# Side-chain changes in a nanobody against a DUF4440 domain-containing protein

The starting design was a nanobody that sat against a DUF4440 domain-containing protein mainly through CDR1, supported by CDR2, CDR3 and a little framework.

Target: MNSQDAEIVDEITRNYREQCDAVVGADVDALRGLLAENFTLTHMTGYLQPNAEWLDDIASGQMTYHSIRNVDISTDVRGDDVTLTARSHTHATIWGATGTWPLQLHITYAHTPTGWVAARIVASTW

Starting nanobody: QVQLQESGGGLVQPGGSLRLSCAASGTIYPFTTLGWYRQAPGKERELVASITFRGSTNYAESVEGRFTISRDNVKNTLYLQMNSLKPEDTAMYYCRDEFSDSWGQGTQVTVSS

This is the structural model for those sequences.
């Protein structure tokens, strides 16, 4: 892995960990800065949640993240194809349903003039 | 892995009311849509009502205004309040978790002639 790829890996890994901190802290301003404007989150049920809806649900408390315990984080940098896959145990309350779920997040990153931001998350179970 | 169990069916006179419940055991994942379906003898199973995890509802035209679907995400329970019941509402009623495509065994509703 060359030095350019190593810098990208460091940056997207930092972005992911800041996402975790932001959702647990309900810090939607911080979270917004980590995401592309056209960002989407596809939940494991197939429900596609746009950027604004996800942030609104966090801000209102309808999606409350209590803790995220990361078990494995891996990255793949292949030219313009920059991704991160995280496996966690996420403890959250989602519209009144509280649980701890084994979540796998596949995050696609996009390059912008200010750096790498998350463009898409696809969630599954592991 | 999701087990669904309906209850609350029975025999009722026309114009009467019943409340159906559907209890889930096992894990219901967030963001699933839950629904009530019914099947009368000799007919296809049909959607009666559905509700998203955010509370958005959809009703069959034949029941709109008379039936109310609701869900309690804390208890993992789906409800159907049935008012102004008619003989044509007679059917086996089933709950469904759309994500897992799981069905309950059903509860019979009979509106007497």

In sequential numbering, binder Y29, P30 and F31 covered a patch including target H43, M44, Y47, I94 and W101. Binder F53 and R54 lay against target W95, and R54 formed salt bridges with target E53 and D57. All structures and binding outcomes here came from computation, not measurement. Each variant was compared with the reference, meaning the best design up to that point.

## CDR1 and its neighbouring aromatics

The first variant was Y29F/F99L. Y29 had touched target M44 and W101, and F99 target M44 and T45. The predicted binding call was a large loss. No reliable pose emerged, so contacts could not explain it.

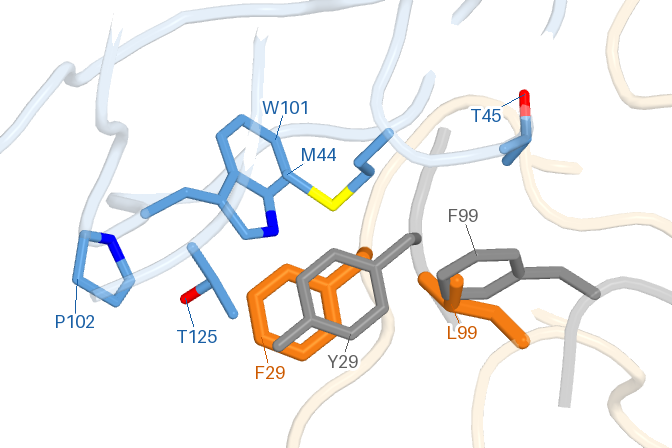
Y29F/F99L near target M44, T45 and W101, with old side chains gray, new ones orange and target residues blue. Throughout, dashed lines are the polar contacts of just the one model drawn; a bond that most other predictions lack is treated as absent in the text.

P30A replaced a proline resting on target I94 and W101. Carrying it, the binder was predicted to bind worse than the reference. Alanine kept only I94, suggesting that the ring supplied useful packing or loop rigidity.

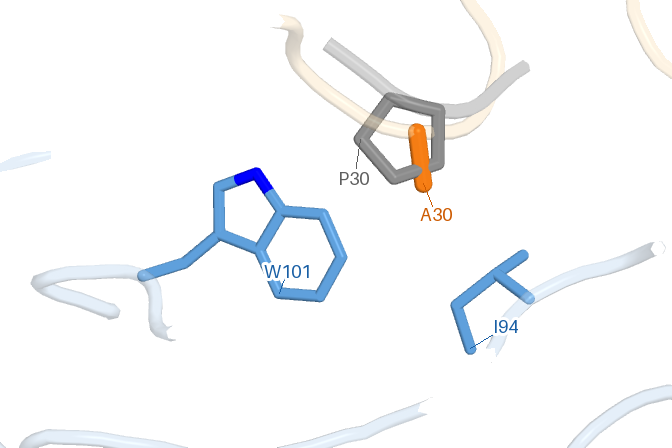
P30A beside target I94 and W101.

Y29F alone removed the hydroxyl from the ring against target M44 and W101. This binder was expected to bind about as strongly as the reference, which stayed in place. F29 touched target M44 and T125, and the hydroxyl seemed dispensable.

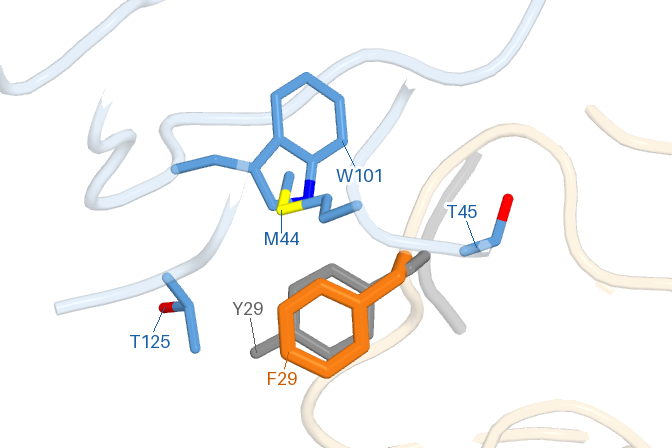
Y29F among target M44, T45, W101 and T125.

F31L/F53Y altered two rings: F31 had contacted target H43, T45, Y47, M63 and I94, and F53 target Y47 and W95. The computed call was a loss. L31 gained a backbone hydrogen bond to T45 but let go of Y47 and M63, while Y53 kept both partners. Leucine's shorter reach may have mattered, though either change could have been responsible.

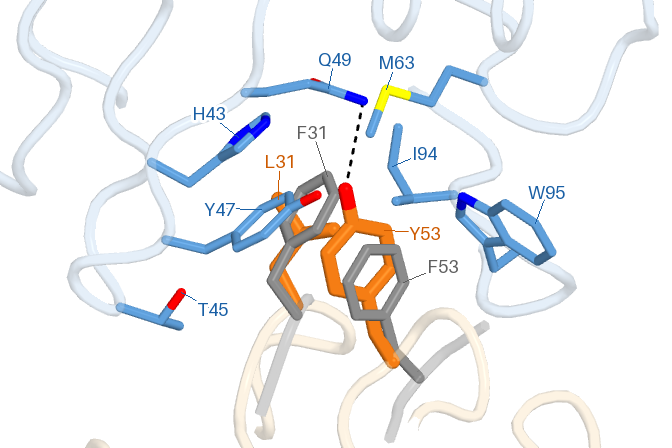
F31L/F53Y with target H43, Y47, M63 and W95.

P30D/F31V replaced the proline on target I94 and W101 along with the ring reaching target Y47 and M63. With both changes, the binder was modelled as binding far worse and could not be placed with confidence. A charge beside nonpolar residues and a short, branched side chain were both plausible liabilities.

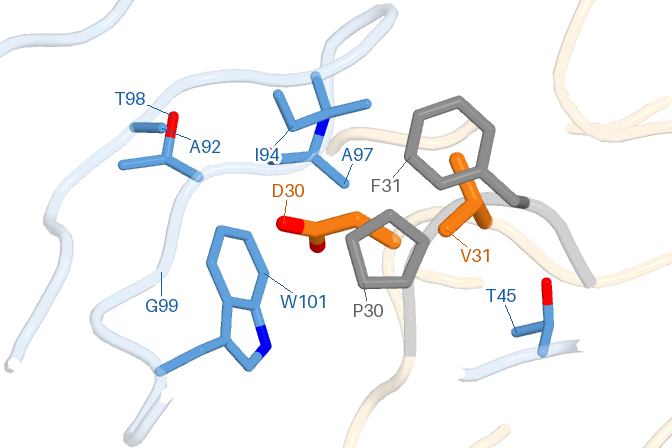
P30D/F31V laid onto the reference pose, near target T45, I94 and W101.

Y29F/F31M changed the tyrosine on target M44 and W101 and the phenylalanine spanning target H43, Y47 and M63. This binder was predicted to bind far more strongly, and it became the reference. F29 now met target H43, M44, T45, I94 and W101. M31 lay against target H43, Y47, M63 and I94, with a backbone hydrogen bond to T45. Since Y29F alone had been neutral, F31M made the difference in this background. Its long, flexible chain probably filled the site while letting F29 settle in.

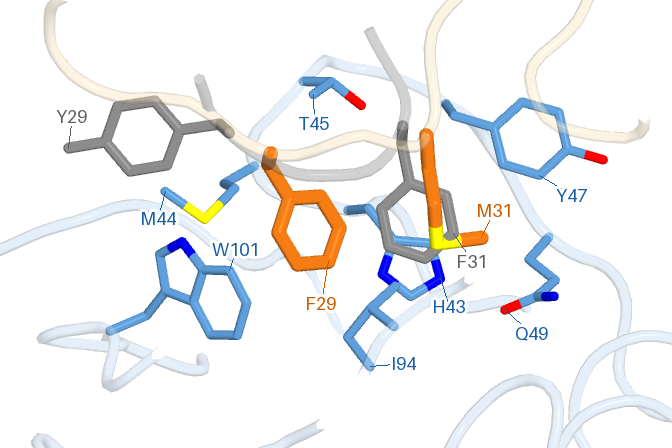
Y29F/F31M against target H43, M44, T45, Y47, I94 and W101.

F29K put lysine in place of the ring lying across target H43, M44, T45, I94 and W101. The predicted call was a large loss. K29 only grazed W101, presumably because a charged chain could not replace a broad nonpolar face.

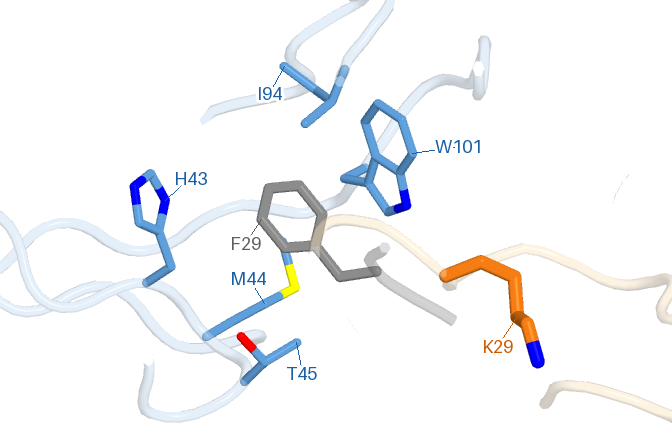
F29K near target H43, M44, I94 and W101.

## The acidic helix and the surface around target T45

In P30M/R54H, the old proline had touched target I94 and A97, and the arginine had paired with target E53 and D57 while leaning on W95. Carrying both changes, the binder was expected to bind far worse. M30 touched target I94 and W101, and H54 kept only W95. Both salt bridges disappeared, as did the backbone hydrogen bond from binder I28 to target W101, so either loop could have contributed.

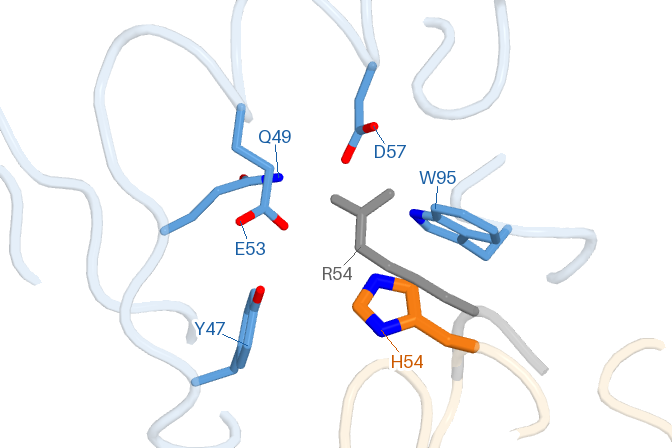
R54H with target E53, D57 and W95.

F99L trimmed the CDR3 residue that now rested on target G46 and Y47. This binder was computed to bind more strongly, making Y29F/F31M/F99L the reference. L99 sat against target T45 and Y47, perhaps fitting there more easily than a rigid ring. Only M31 separated this design from the poorly predicted first variant, which showed how much the background mattered.

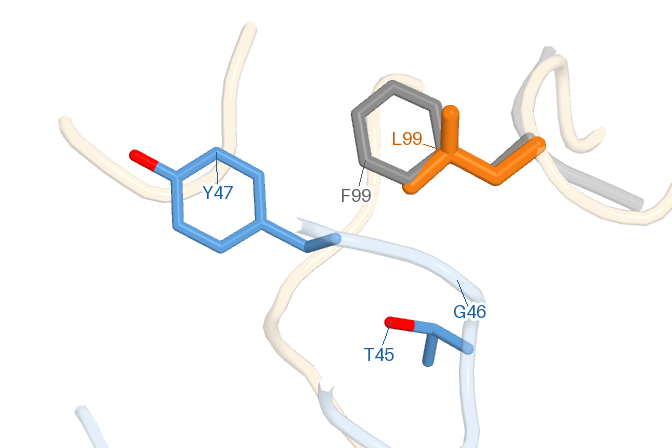
F99L beside target T45, G46 and Y47.

T27V swapped a hydroxyl for a methyl on a CDR1 residue that just brushed target M44 and T125. The predicted call was essentially no change, and T27 was retained. Valine made the same glancing contacts, as might be expected at the rim.

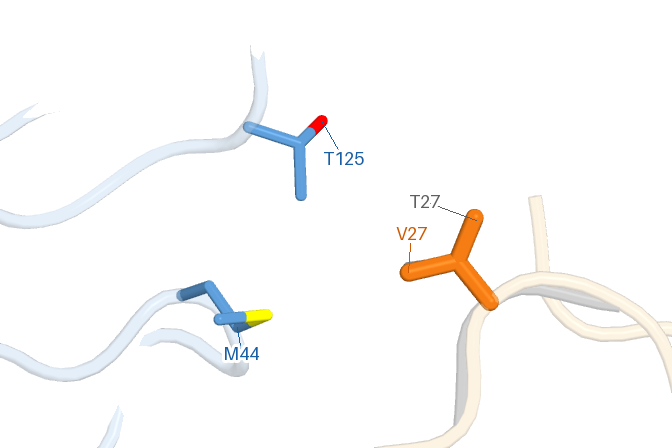
T27V near target M44 and T125.

L99T replaced the leucine on target T45 and Y47. With threonine there, the binder was predicted to bind worse. T99 touched target G46 and Y47, and binder P30 lost target A97. The smaller, more polar side chain likely covered this surface less well.

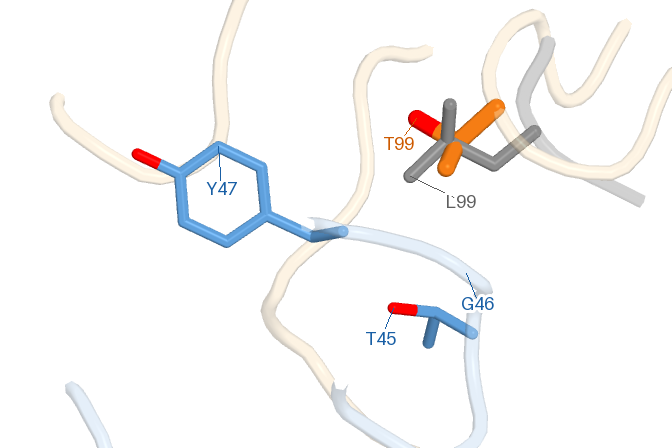
L99T beside target T45, G46 and Y47.

## The patch around target Y47, I94 and W95

M31T/F53T shortened two side chains. In the current reference, M31 touched target H43, Y47, M63, I94 and W95, and F53 shared Y47 and W95. This binder was expected to bind far more weakly. It had no dependable pose, so lost nonpolar bulk was only a possible cause.

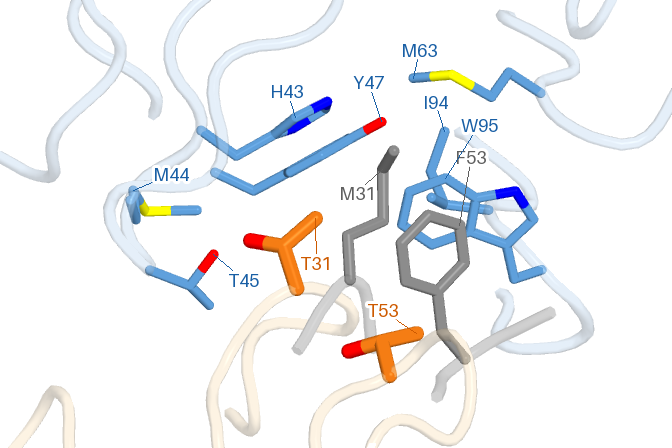
M31T/F53T with target H43, Y47, M63, I94 and W95.

P30Y introduced an aromatic ring where proline had met target I94 and A97. The computed call was a large loss. Y30 hydrogen-bonded to target H43 and contacted M44, T45, I94 and W101. However, binder F29 lost H43 and M44, and binder I28 lost its backbone bond to W101. The tyrosine apparently competed with its own neighbour for the same surface.

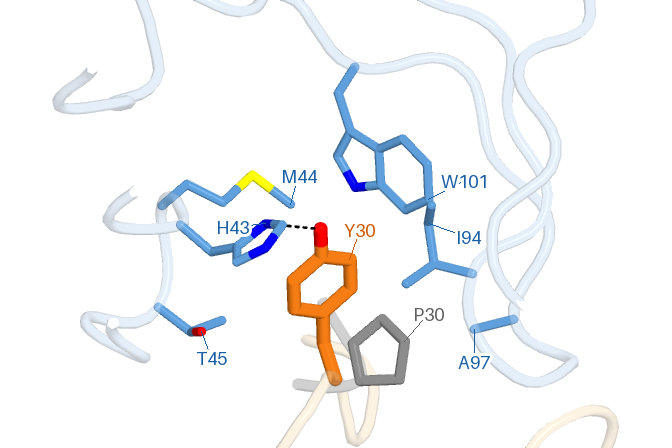
P30Y among target H43, M44, I94 and W101.

F29Y/L99F restored two starting residues, where F29 had spanned the patch from target H43 to W101 and L99 had touched target T45 and Y47. Carrying the pair, the binder was predicted to bind worse. Y29 reached only target M44 and W101, and F99 target M44 and T45. The hydroxyl may have prevented the closer seating of F29, but its effect was not separated from that of L99F.

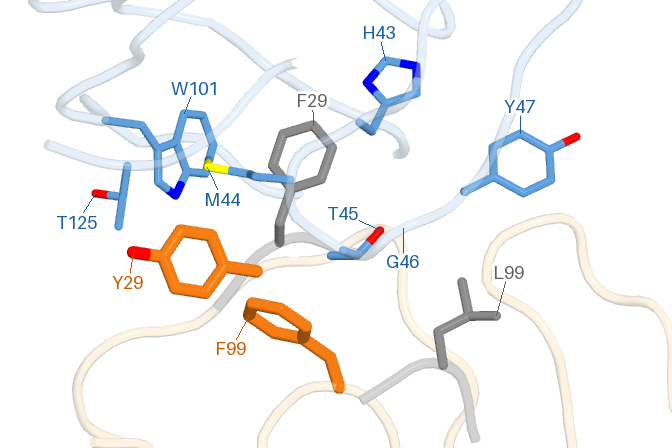
F29Y/L99F near target H43, M44, T45, Y47 and W101.

M31S changed only the methionine nestled among target H43, Y47, M63, I94 and W95. This binder was modelled as binding far more weakly. No trustworthy pose was available, but the result fitted a need for nonpolar reach at this position.

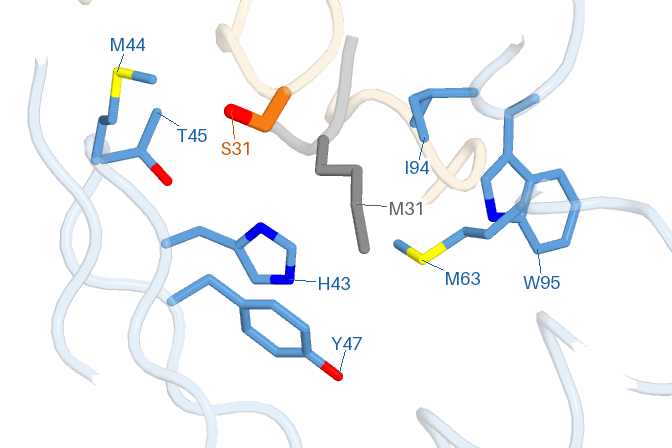
M31S with target H43, Y47, M63, I94 and W95.

F53Y added a hydroxyl to the ring on target Y47 and W95. The predicted call was a loss. Y53 kept both contacts and added a hydrogen bond to target E53, so the contacts did not explain the result. Possibly the new bond failed to repay the cost of stripping water from those polar groups.

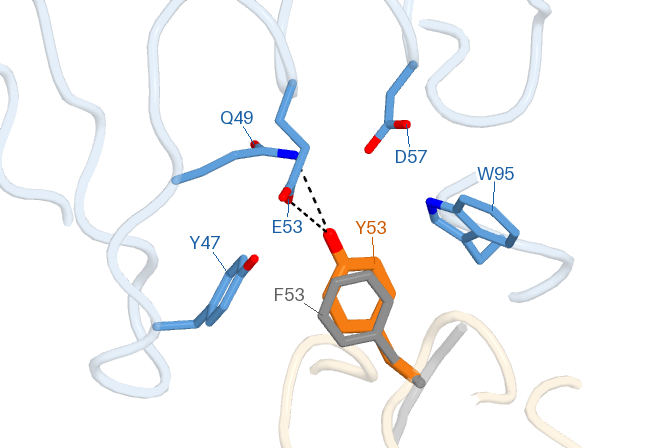
F53Y beside target Y47, E53 and W95.

M31Y/F53K replaced the methionine reaching target M63 and the ring against target Y47 and W95. With these changes, the binder was expected to bind far worse. Its placement was uncertain, leaving crowding at binder position 31 and charge at 53 as untested explanations.

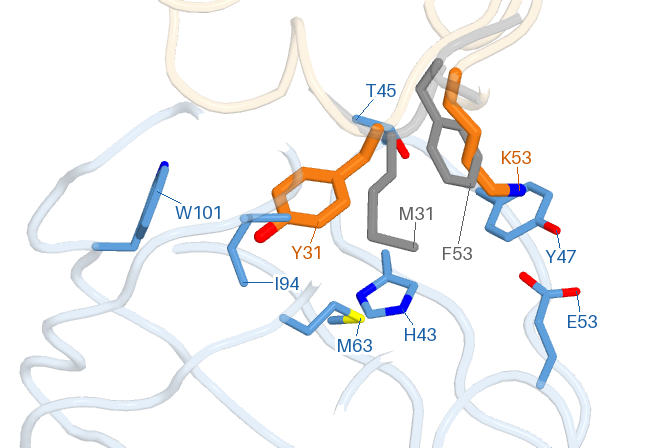
M31Y/F53K laid onto the reference pose, near target H43, Y47, E53 and M63.

## What the target wanted from a binder

The best design overall carried Y29F/F31M/F99L. It had a confidently modelled interface and was predicted to bind far better than the start.

Final nanobody: QVQLQESGGGLVQPGGSLRLSCAASGTIFPMTTLGWYRQAPGKERELVASITFRGSTNYAESVEGRFTISRDNVKNTLYLQMNSLKPEDTAMYYCRDELSDSWGQGTQVTVSS

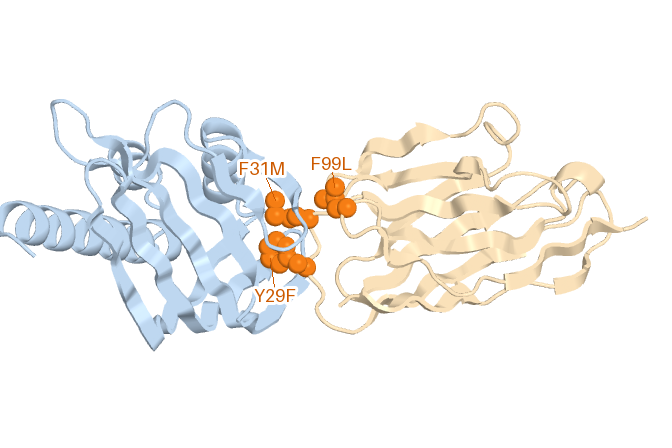
The final complex, with the target pale blue, the binder pale orange and side chains that differ from the start as orange spheres.

The predictions favored a nonpolar CDR1 core: phenylalanine at 29 across target H43, M44 and W101, proline at 30 on target I94, and flexible methionine at 31 reaching target Y47 and M63. Backbone hydrogen bonds from binder I28 and M31 accompanied that packing. Around the core, they favored phenylalanine at 53 on target Y47 and W95, and leucine at 99 provided M31 was present. Binder R54 looked worth keeping for its salt bridges, although it was never changed alone, while position 27 tolerated valine.

They disfavored lysine at 29, shrinking or enlarging P30, short polar residues at 31 or 99, and a hydroxyl on F53. An extra hydrogen bond was no guarantee of better predicted binding, especially when the new side chain displaced a well-seated neighbour.